Designing a minibinder against a Clostridiaceae PRC-barrel protein

The surface our binder covers, on a PRC-barrel domain-containing protein from Clostridiaceae, is a patch of hydrophobic strand residues bordered by lysines, arginines and the target's N-terminus. The binder, 87 residues long, meets it mainly with its own strands. Every structure and outcome here is a computer prediction, not a measurement.

Target sequence: MYRTRDFIFKDVVNLSGNLLGFISDIILNFSDKRVQGFVVTPNSLFKKSLNIFLEDVVSFASIVVVTDTNRRKLLQFSNIKGMNVVNKKGYLIGIVEDILFHKSTFSIKALILSVGFINNFIDGKKILLIDDLILGEKNLLYRGESENLKFSNSPYKLLDLKEKGKA

Starting binder: MIEFDNQEEFLEFRKKNKDNPKYAELFKLYEEVAKELGKSILEYGVLHEDKDGNLIAQLLFEQEDDPDKVYVKTFVISKELLEKLMQ

Structure prediction before any mutation:
Amino acid sequence: MYRTRDFIFKDVVNLSGNLLGFISDIILNFSDKRVQGFVVTPNSLFKKSLNIFLEDVVSFASIVVVTDTNRRKLLQFSNIKGMNVVNKKGYLIGIVEDILFHKSTFSIKALILSVGFINNFIDGKKILLIDDLILGEKNLLYRGESENLKFSNSPYKLLDLKEKGKA
Amino acid sequence: MIEFDNQEEFLEFRKKNKDNPKYAELFKLYEEVAKELGKSILEYGVLHEDKDGNLIAQLLFEQEDDPDKVYVKTFVISKELLEKLMQ
């Protein structure tokens, strides 16, 4: 799967070979659970950021080639990065760190959460499936249940609870 | 904390640690899940210890025949079980 680091800082050029800038963010359609495109930051301080939509990308290599740009106001991953994720009981699960999406479809599959501050001695991360998440204004709500259960000797039963929501 | 960015990284970790009793239960559980899911690929994973000394792993699997079928498998291996296996 792709993460943000697979695209951030890639140079973006148009069909004339003109440098437009570099990818600085990911454009999300959260209702459709898809990456819609990328934010391009120009190298010039006098130019505003641009959007590129996936439909306008000719090639993804070390350099990204596009046929068109736009300036629509759209949800960016940076708008949700650092958001708290809470469970149905209101407990903090973690903070949004990164996104996992498909290489061929650009469908969002999961968020990676930072949880190290919850574990005072050990850094940690959690993987939450996008279908279990609801985007709020200030927080994400996690509707799954496996993160509230701990077992000393039977970890396999926790795994079965996570599958129930994905078939 | 250890991240696996793909299946190859996890399998390399398993090969390197095949004789490490700390991870024996993790590798057993991975094989059981991989057999249960059939033709699947591990797309991402994390491995860490919590404050109580439990080993926590989360592995994201994708079905090879349907990219919309993804699963997070969470393994909680207790401190008590780890200590027993490491004796």

Each trial makes several swaps in the reference, the best design so far. Swaps are carried forward only when a variant becomes the new reference.

1. We begin with V33M/D50H/K73F. Binder Asp50, on strand 2, grazes target Ile122, while Val33 and Lys73 have no steady partner. The result is a predicted loss. His50 now lies against target Phe121 and Phe73 against target Lys162, while Met33 finds nothing. These added contacts do not explain the decline.

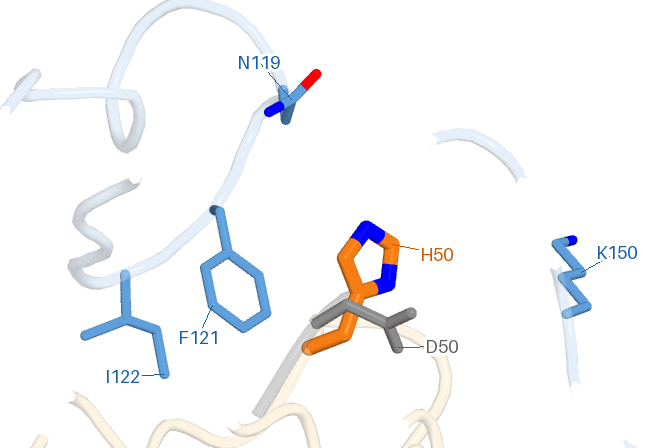
D50H near target Phe121 and Ile122, with the old side chain gray, the new one orange and target residues blue. In every panel, a dashed line is a polar contact in that particular model; the text counts only contacts that most of the models share.

2. K73M/T74L/F75Y changes a run of strand 4, where only Thr74 reaches the target, brushing its Leu158 and Leu159. The modelled interface deteriorates. The binder shifts, setting Leu74 against target Leu149, with Met73 and Tyr75 making only glancing contact. Possibly the larger side chain at 74 fits poorly.

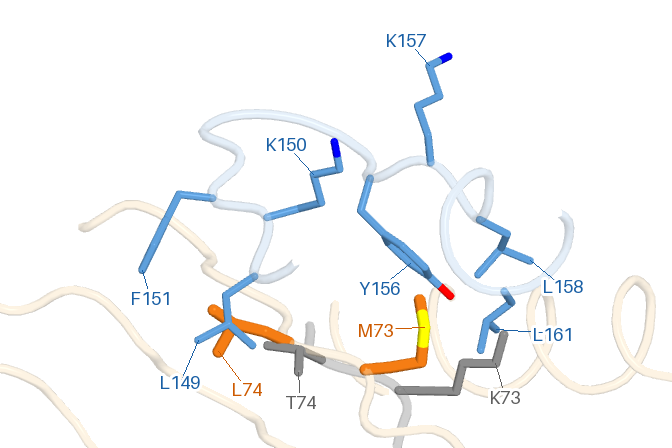
T74L and K73M near target Leu149, Tyr156 and Lys157.

3. In E49K/Y71L/S78N, binder Glu49 skims target Ile122, Tyr71 rests on target Glu163, and loop residue Ser78 hydrogen-bonds to the backbone of target Ser152. The set is predicted to be tolerated, and the reference stays. Lys49 and Leu71 keep their predecessors' contacts, while Asn78 loses the hydrogen bond, which therefore seems dispensable.

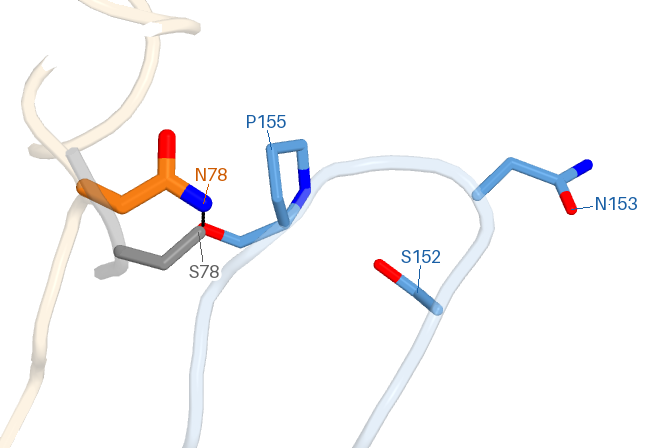
S78N beside target Ser152, Asn153 and Pro155.

4. Next is A24Q/V46T/H48Y. On binder strand 2, Val46 presses on target Lys125 and His48 on target Gly124; helical Ala24 has no partner. The variant comes out behind in the prediction. Yet Thr46 adds a hydrogen bond to the target's Lys125 backbone, and Tyr48 extends to target Asp123. Making position 46 more polar may cost more than the bond returns, though no swap is isolated.

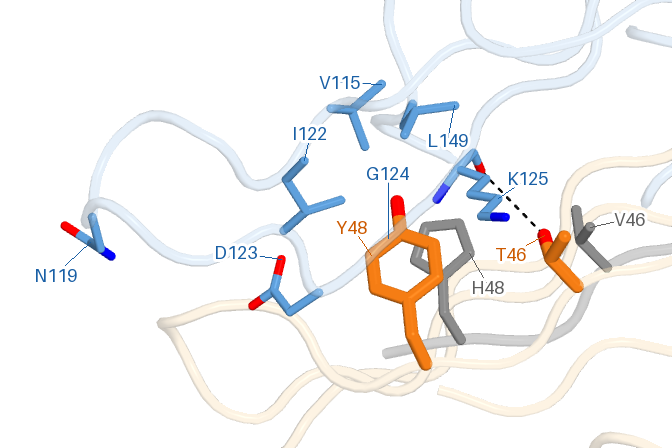
H48Y and V46T along target Asp123, Gly124 and Lys125.

5. Now take Q58S/L59F/P67E. Gln58, on binder strand 3, contacts target Lys126 and Ile127 and hydrogen-bonds to the latter's backbone. Binder Leu59 has no steady contact, and loop residue Pro67 leans on target His102. We get a predicted gain, and all three swaps enter the reference. Ser58 gives up the hydrogen bond but still touches target Ile127, which Phe59 grazes and binder Leu60 now joins; Glu67 stays on target His102. A smaller residue at 58 may let the strand settle closer.

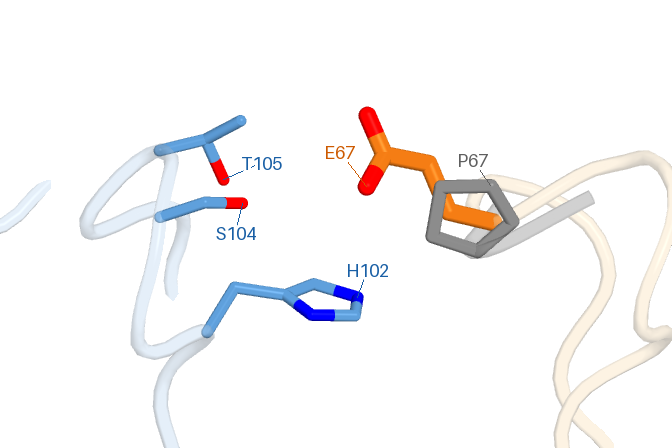
P67E beside target His102, Ser104 and Thr105.

6. H48G/F59L/E67D/T74I alters the binder residues lying against target Gly124 and His102, at 48 and 67, and those brushing target Ile127 and Glu147, at 59 and 74. The predicted loss is large. The model cannot place the binder reliably, so there are no contacts to read. Glycine removes a packing side chain and tends to destabilize strands, making it one suspect.

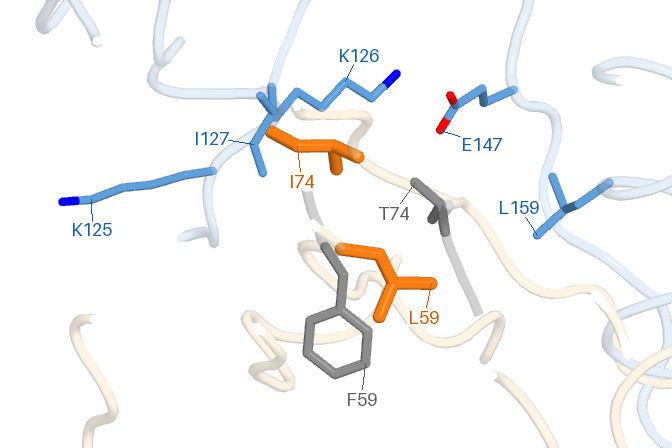
T74I and F59L laid onto the reference pose, near target Ile127 and Glu147.

7. Consider D5W/L60Y/V70L/T74R. Binder Asp5 forms salt bridges with target Arg3 and Arg5. Leu60 sits on target Met1 and Ile127, Val70 sits on target Leu129, and Thr74 skims target Glu147. This is strongly disfavored by the calculation. Trp5 merely packs against target Arg3, which also loses its bridge to binder Glu3. Tyr60, Leu70 and Arg74 all reach more target residues, so crowding is plausible, as is repulsion between Arg74 and target Lys126.

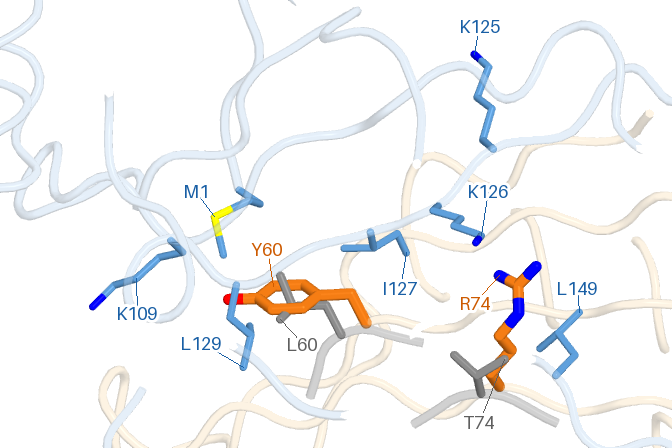
T74R and L60Y near target Met1, Lys126, Ile127 and Leu129.

8. In L29Y/E36Y/E62H/V72L, the binder's second helix holds Leu29 against target Tyr156 and Glu36 near the like-charged target Asp160. Binder Glu62 hydrogen-bonds to target His102, and Val72 covers target Ile127 and Leu129. The modelled interface deteriorates sharply. The binder moves, and neither tyrosine nor His62 finds a partner. Leu72 keeps both hydrophobic contacts, but binder Val70 leaves target Leu129, suggesting that extra bulk at 72 displaces the strand.

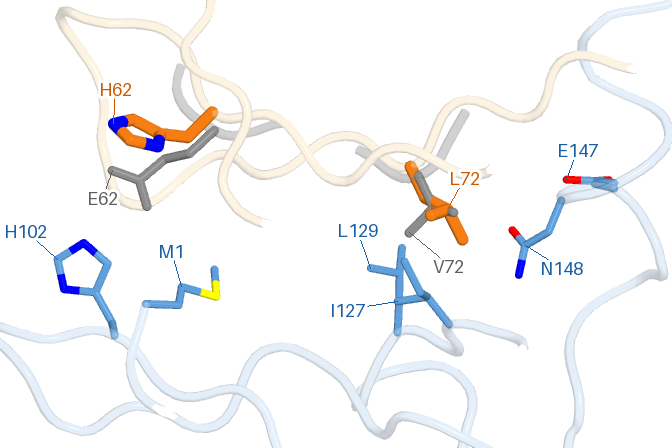
V72L and E62H near target His102, Ile127 and Leu129.

9. V46W/V70L/V72K replaces the binder valines resting on target Lys125, Ile127 and Leu129. It is predicted to be highly damaging. In a shifted pose, Trp46 and Lys72 gain hydrogen bonds to the target backbone and Leu70 reaches target Lys109, but Lys72 abandons target Leu129. A long, charged side chain probably suits this hydrophobic patch poorly.

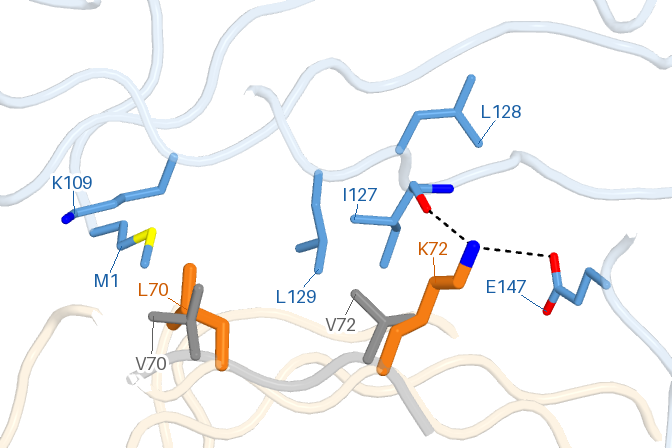
V72K and V70L near target Lys109, Ile127 and Leu129.

10. With L60I/E67R/D68N/K73R, we change the binder's Leu60, on target Met1 and Ile127, and Glu67, on target His102. Its Asp68 and Lys73 currently form salt bridges with target Lys109 and Asp160, respectively. The calculation disfavors the variant. The binder shifts and both bridges go, although Ile60 keeps its contacts and Arg67 hydrogen-bonds to target Ser104. Arg73 ends up beside target Lys150, so added positive charge near target lysines may be the problem.

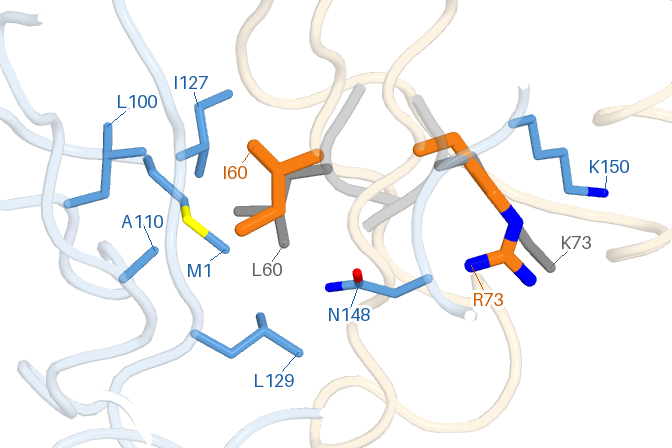
L60I and K73R near target Met1, Ile127 and Lys150.

11. Then comes Y44F/E67D/S78A. Tyr44, on binder strand 2, nestles among target Leu100, Ile112 and Ile127; Glu67 touches target His102, and Ser78 now only grazes target Ser152. This comes out behind in the prediction. Phe44 keeps the packing and adds target Arg3, Asp67 gains a backbone hydrogen bond with target Lys109, and Ala78 changes little. The contacts leave this loss unexplained.

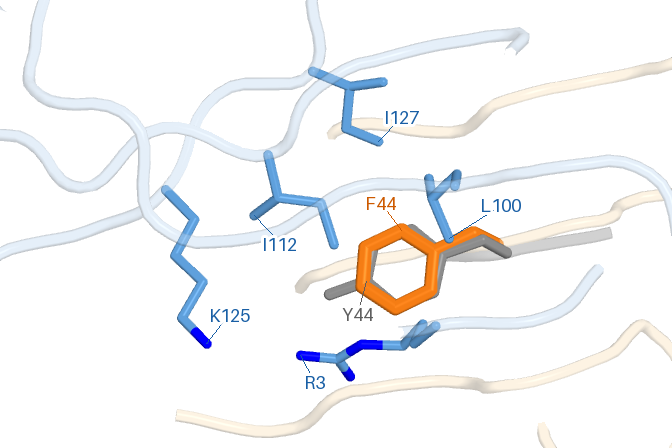
Y44F among target Arg3, Leu100, Ile112 and Ile127.

12. In M1K/E32R/E62D, the binder's own Met1 lies along target Lys125, its Glu32 has no partner, and its Glu62 bonds to target His102. We see a large predicted loss. Asp62 keeps that hydrogen bond, and Arg32 brushes target Tyr156. Lys1 pairs with target Asp123 but also crowds target Lys125, and the repulsion may outweigh the new bridge.

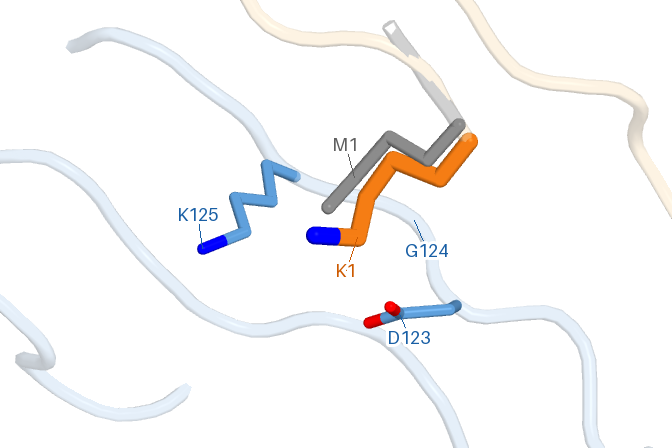
M1K beside target Asp123, Gly124 and Lys125.

13. D5W/Y71V/V76D revisits binder Asp5, the partner of target Arg3 and Arg5. On strand 4, Tyr71 now lacks a steady contact and Val76 skims target Leu149 and Lys150. The calculation is about neutral, and the reference stays. The binder shifts, Trp5 packs against target Arg3 and Ile112, and Val71 and Asp76 touch only lightly. Packing may offset the lost salt bridges, which suggests D5W alone does not account for trial 7.

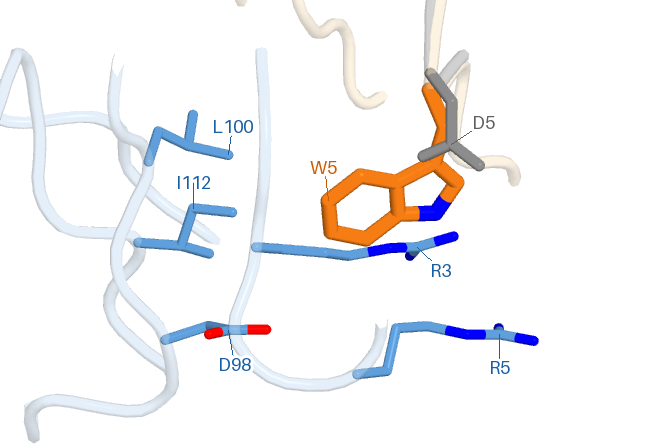
D5W near target Arg3, Arg5 and Ile112.

14. E25Q/V70A/V72Y changes binder Glu25, a helix residue without a partner, and the strand 4 valines covering target Ile127 and Leu129. It falls far behind in the prediction, with no trustworthy placement of the binder. Alanine may leave a gap where tyrosine overfills its neighboring space.

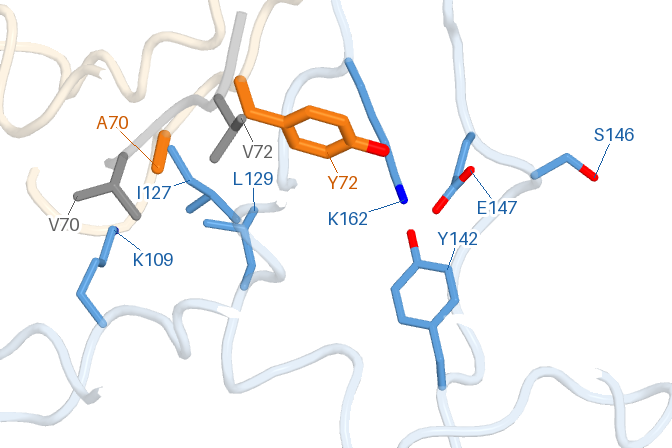
V72Y and V70A near target Ile127 and Leu129.

15. In E3Q/V46I/E62Q/S78K, binder Glu3 on strand 1 bridges target Arg3 and Lys125. Binder Val46, Glu62 and Ser78 touch target Lys125, His102 and Ser152, respectively. The swaps are predicted to be damaging. The pose moves, Ile46 reaches target Ile127, Gln62 keeps its hydrogen bond, and Lys78 finds nothing. Gln3 retains only a hydrogen bond to target Arg3, so the missing charge is a likely contributor.

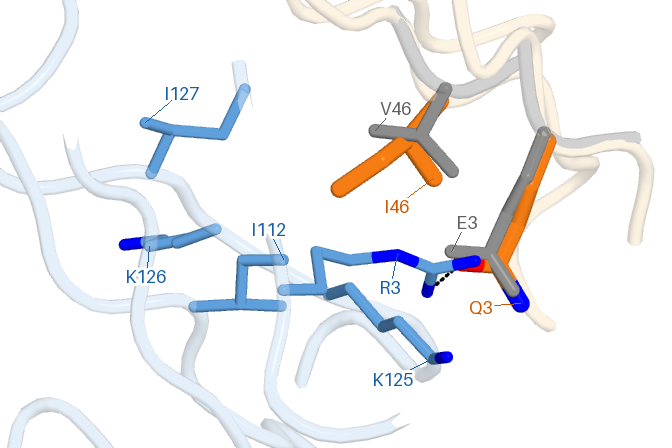
E3Q and V46I near target Arg3, Lys125 and Ile127.

16. L29I/V46K/D68E/K73Q alters the binder's packing on target Tyr156 and Lys125, at 29 and 46, and its salt bridges to target Lys109 and Asp160, at 68 and 73. The calculation disfavors it heavily and yields no dependable pose. One plausible cause is that Lys46 would face the target's Lys125, charge against like charge.

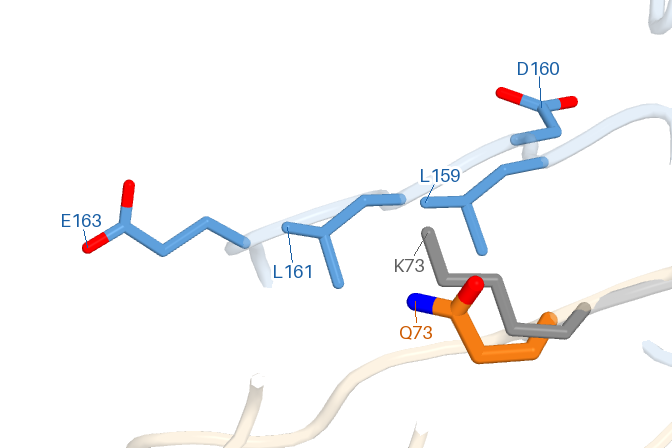
K73Q near target Leu159, Asp160 and Glu163.

17. In H48Y/E62I/K73V/F75I, binder His48 rests on target Gly124, Glu62 bonds to target His102, Lys73 bridges target Asp160, and Phe75 has no steady partner. The modelled interface improves, and all four swaps enter the reference. With the binder shifted, Tyr48 spans target Asp123 to Lys125 and hydrogen-bonds to the latter's backbone. Ile62 meets target Met1, Ile75 meets target Phe151, and Val73 makes no contact. The new packing seems to outweigh the lost polar pairs, but H48Y also appears in trial 4, so it cannot simply take the credit.

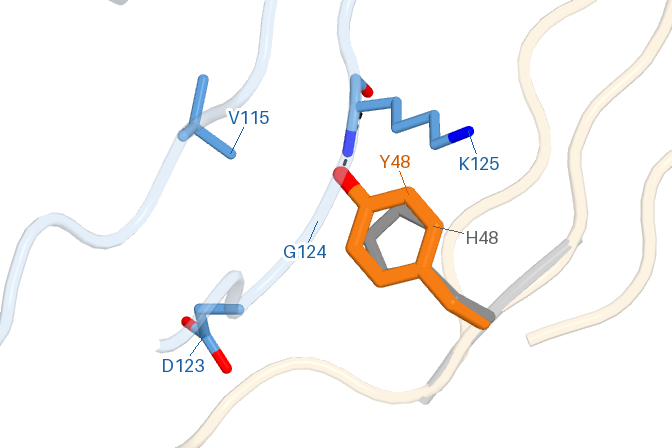
H48Y along target Asp123, Gly124 and Lys125.

The best design overall combines Q58S/L59F/P67E with H48Y/E62I/K73V/F75I. It comes out ahead of the start in the prediction, with a confidently modelled interface.

Final binder: MIEFDNQEEFLEFRKKNKDNPKYAELFKLYEEVAKELGKSILEYGVLYEDKDGNLIASFLFIQEDDEDKVYVVTIVISKELLEKLMQ

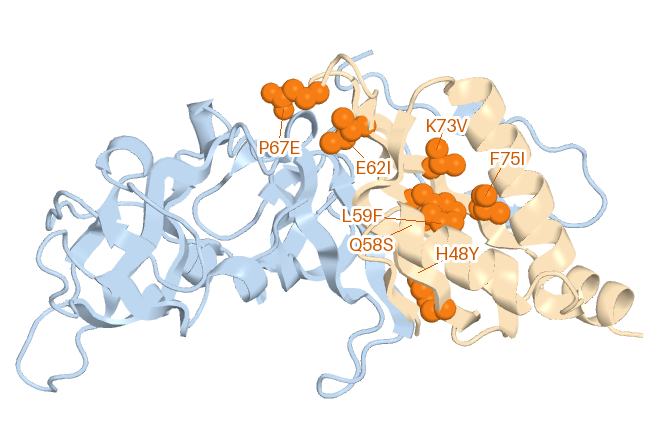
The final complex, with the target pale blue, the binder pale orange and side chains that differ from the start as orange spheres.

So what does this target want? Bearing in mind that swaps always come in groups, the predictions favor compact hydrophobic packing at the center: binder Tyr44 on target Leu100, Ile112 and Ile127, a small Ser58 on target Ile127, and valines at 46, 70 and 72. Every variant replacing one of those valines falls behind.

Around that core, they favor binder Tyr48 along target Asp123 to Lys125, Leu60 and Ile62 on target Met1, and Ile75 on target Phe151. Acids suit the basic rim, with binder Glu3 facing target Arg3 and Lys125, and Glu67 and Asp68 facing target Lys109. Binder Asp5 pairs with target Arg3 and Arg5 but appears more replaceable.

The predictions argue against extra bulk in the core and against positive charge beside the target's lysines. An added contact or hydrogen bond is not enough by itself, since many variants gain one and still show a predicted loss.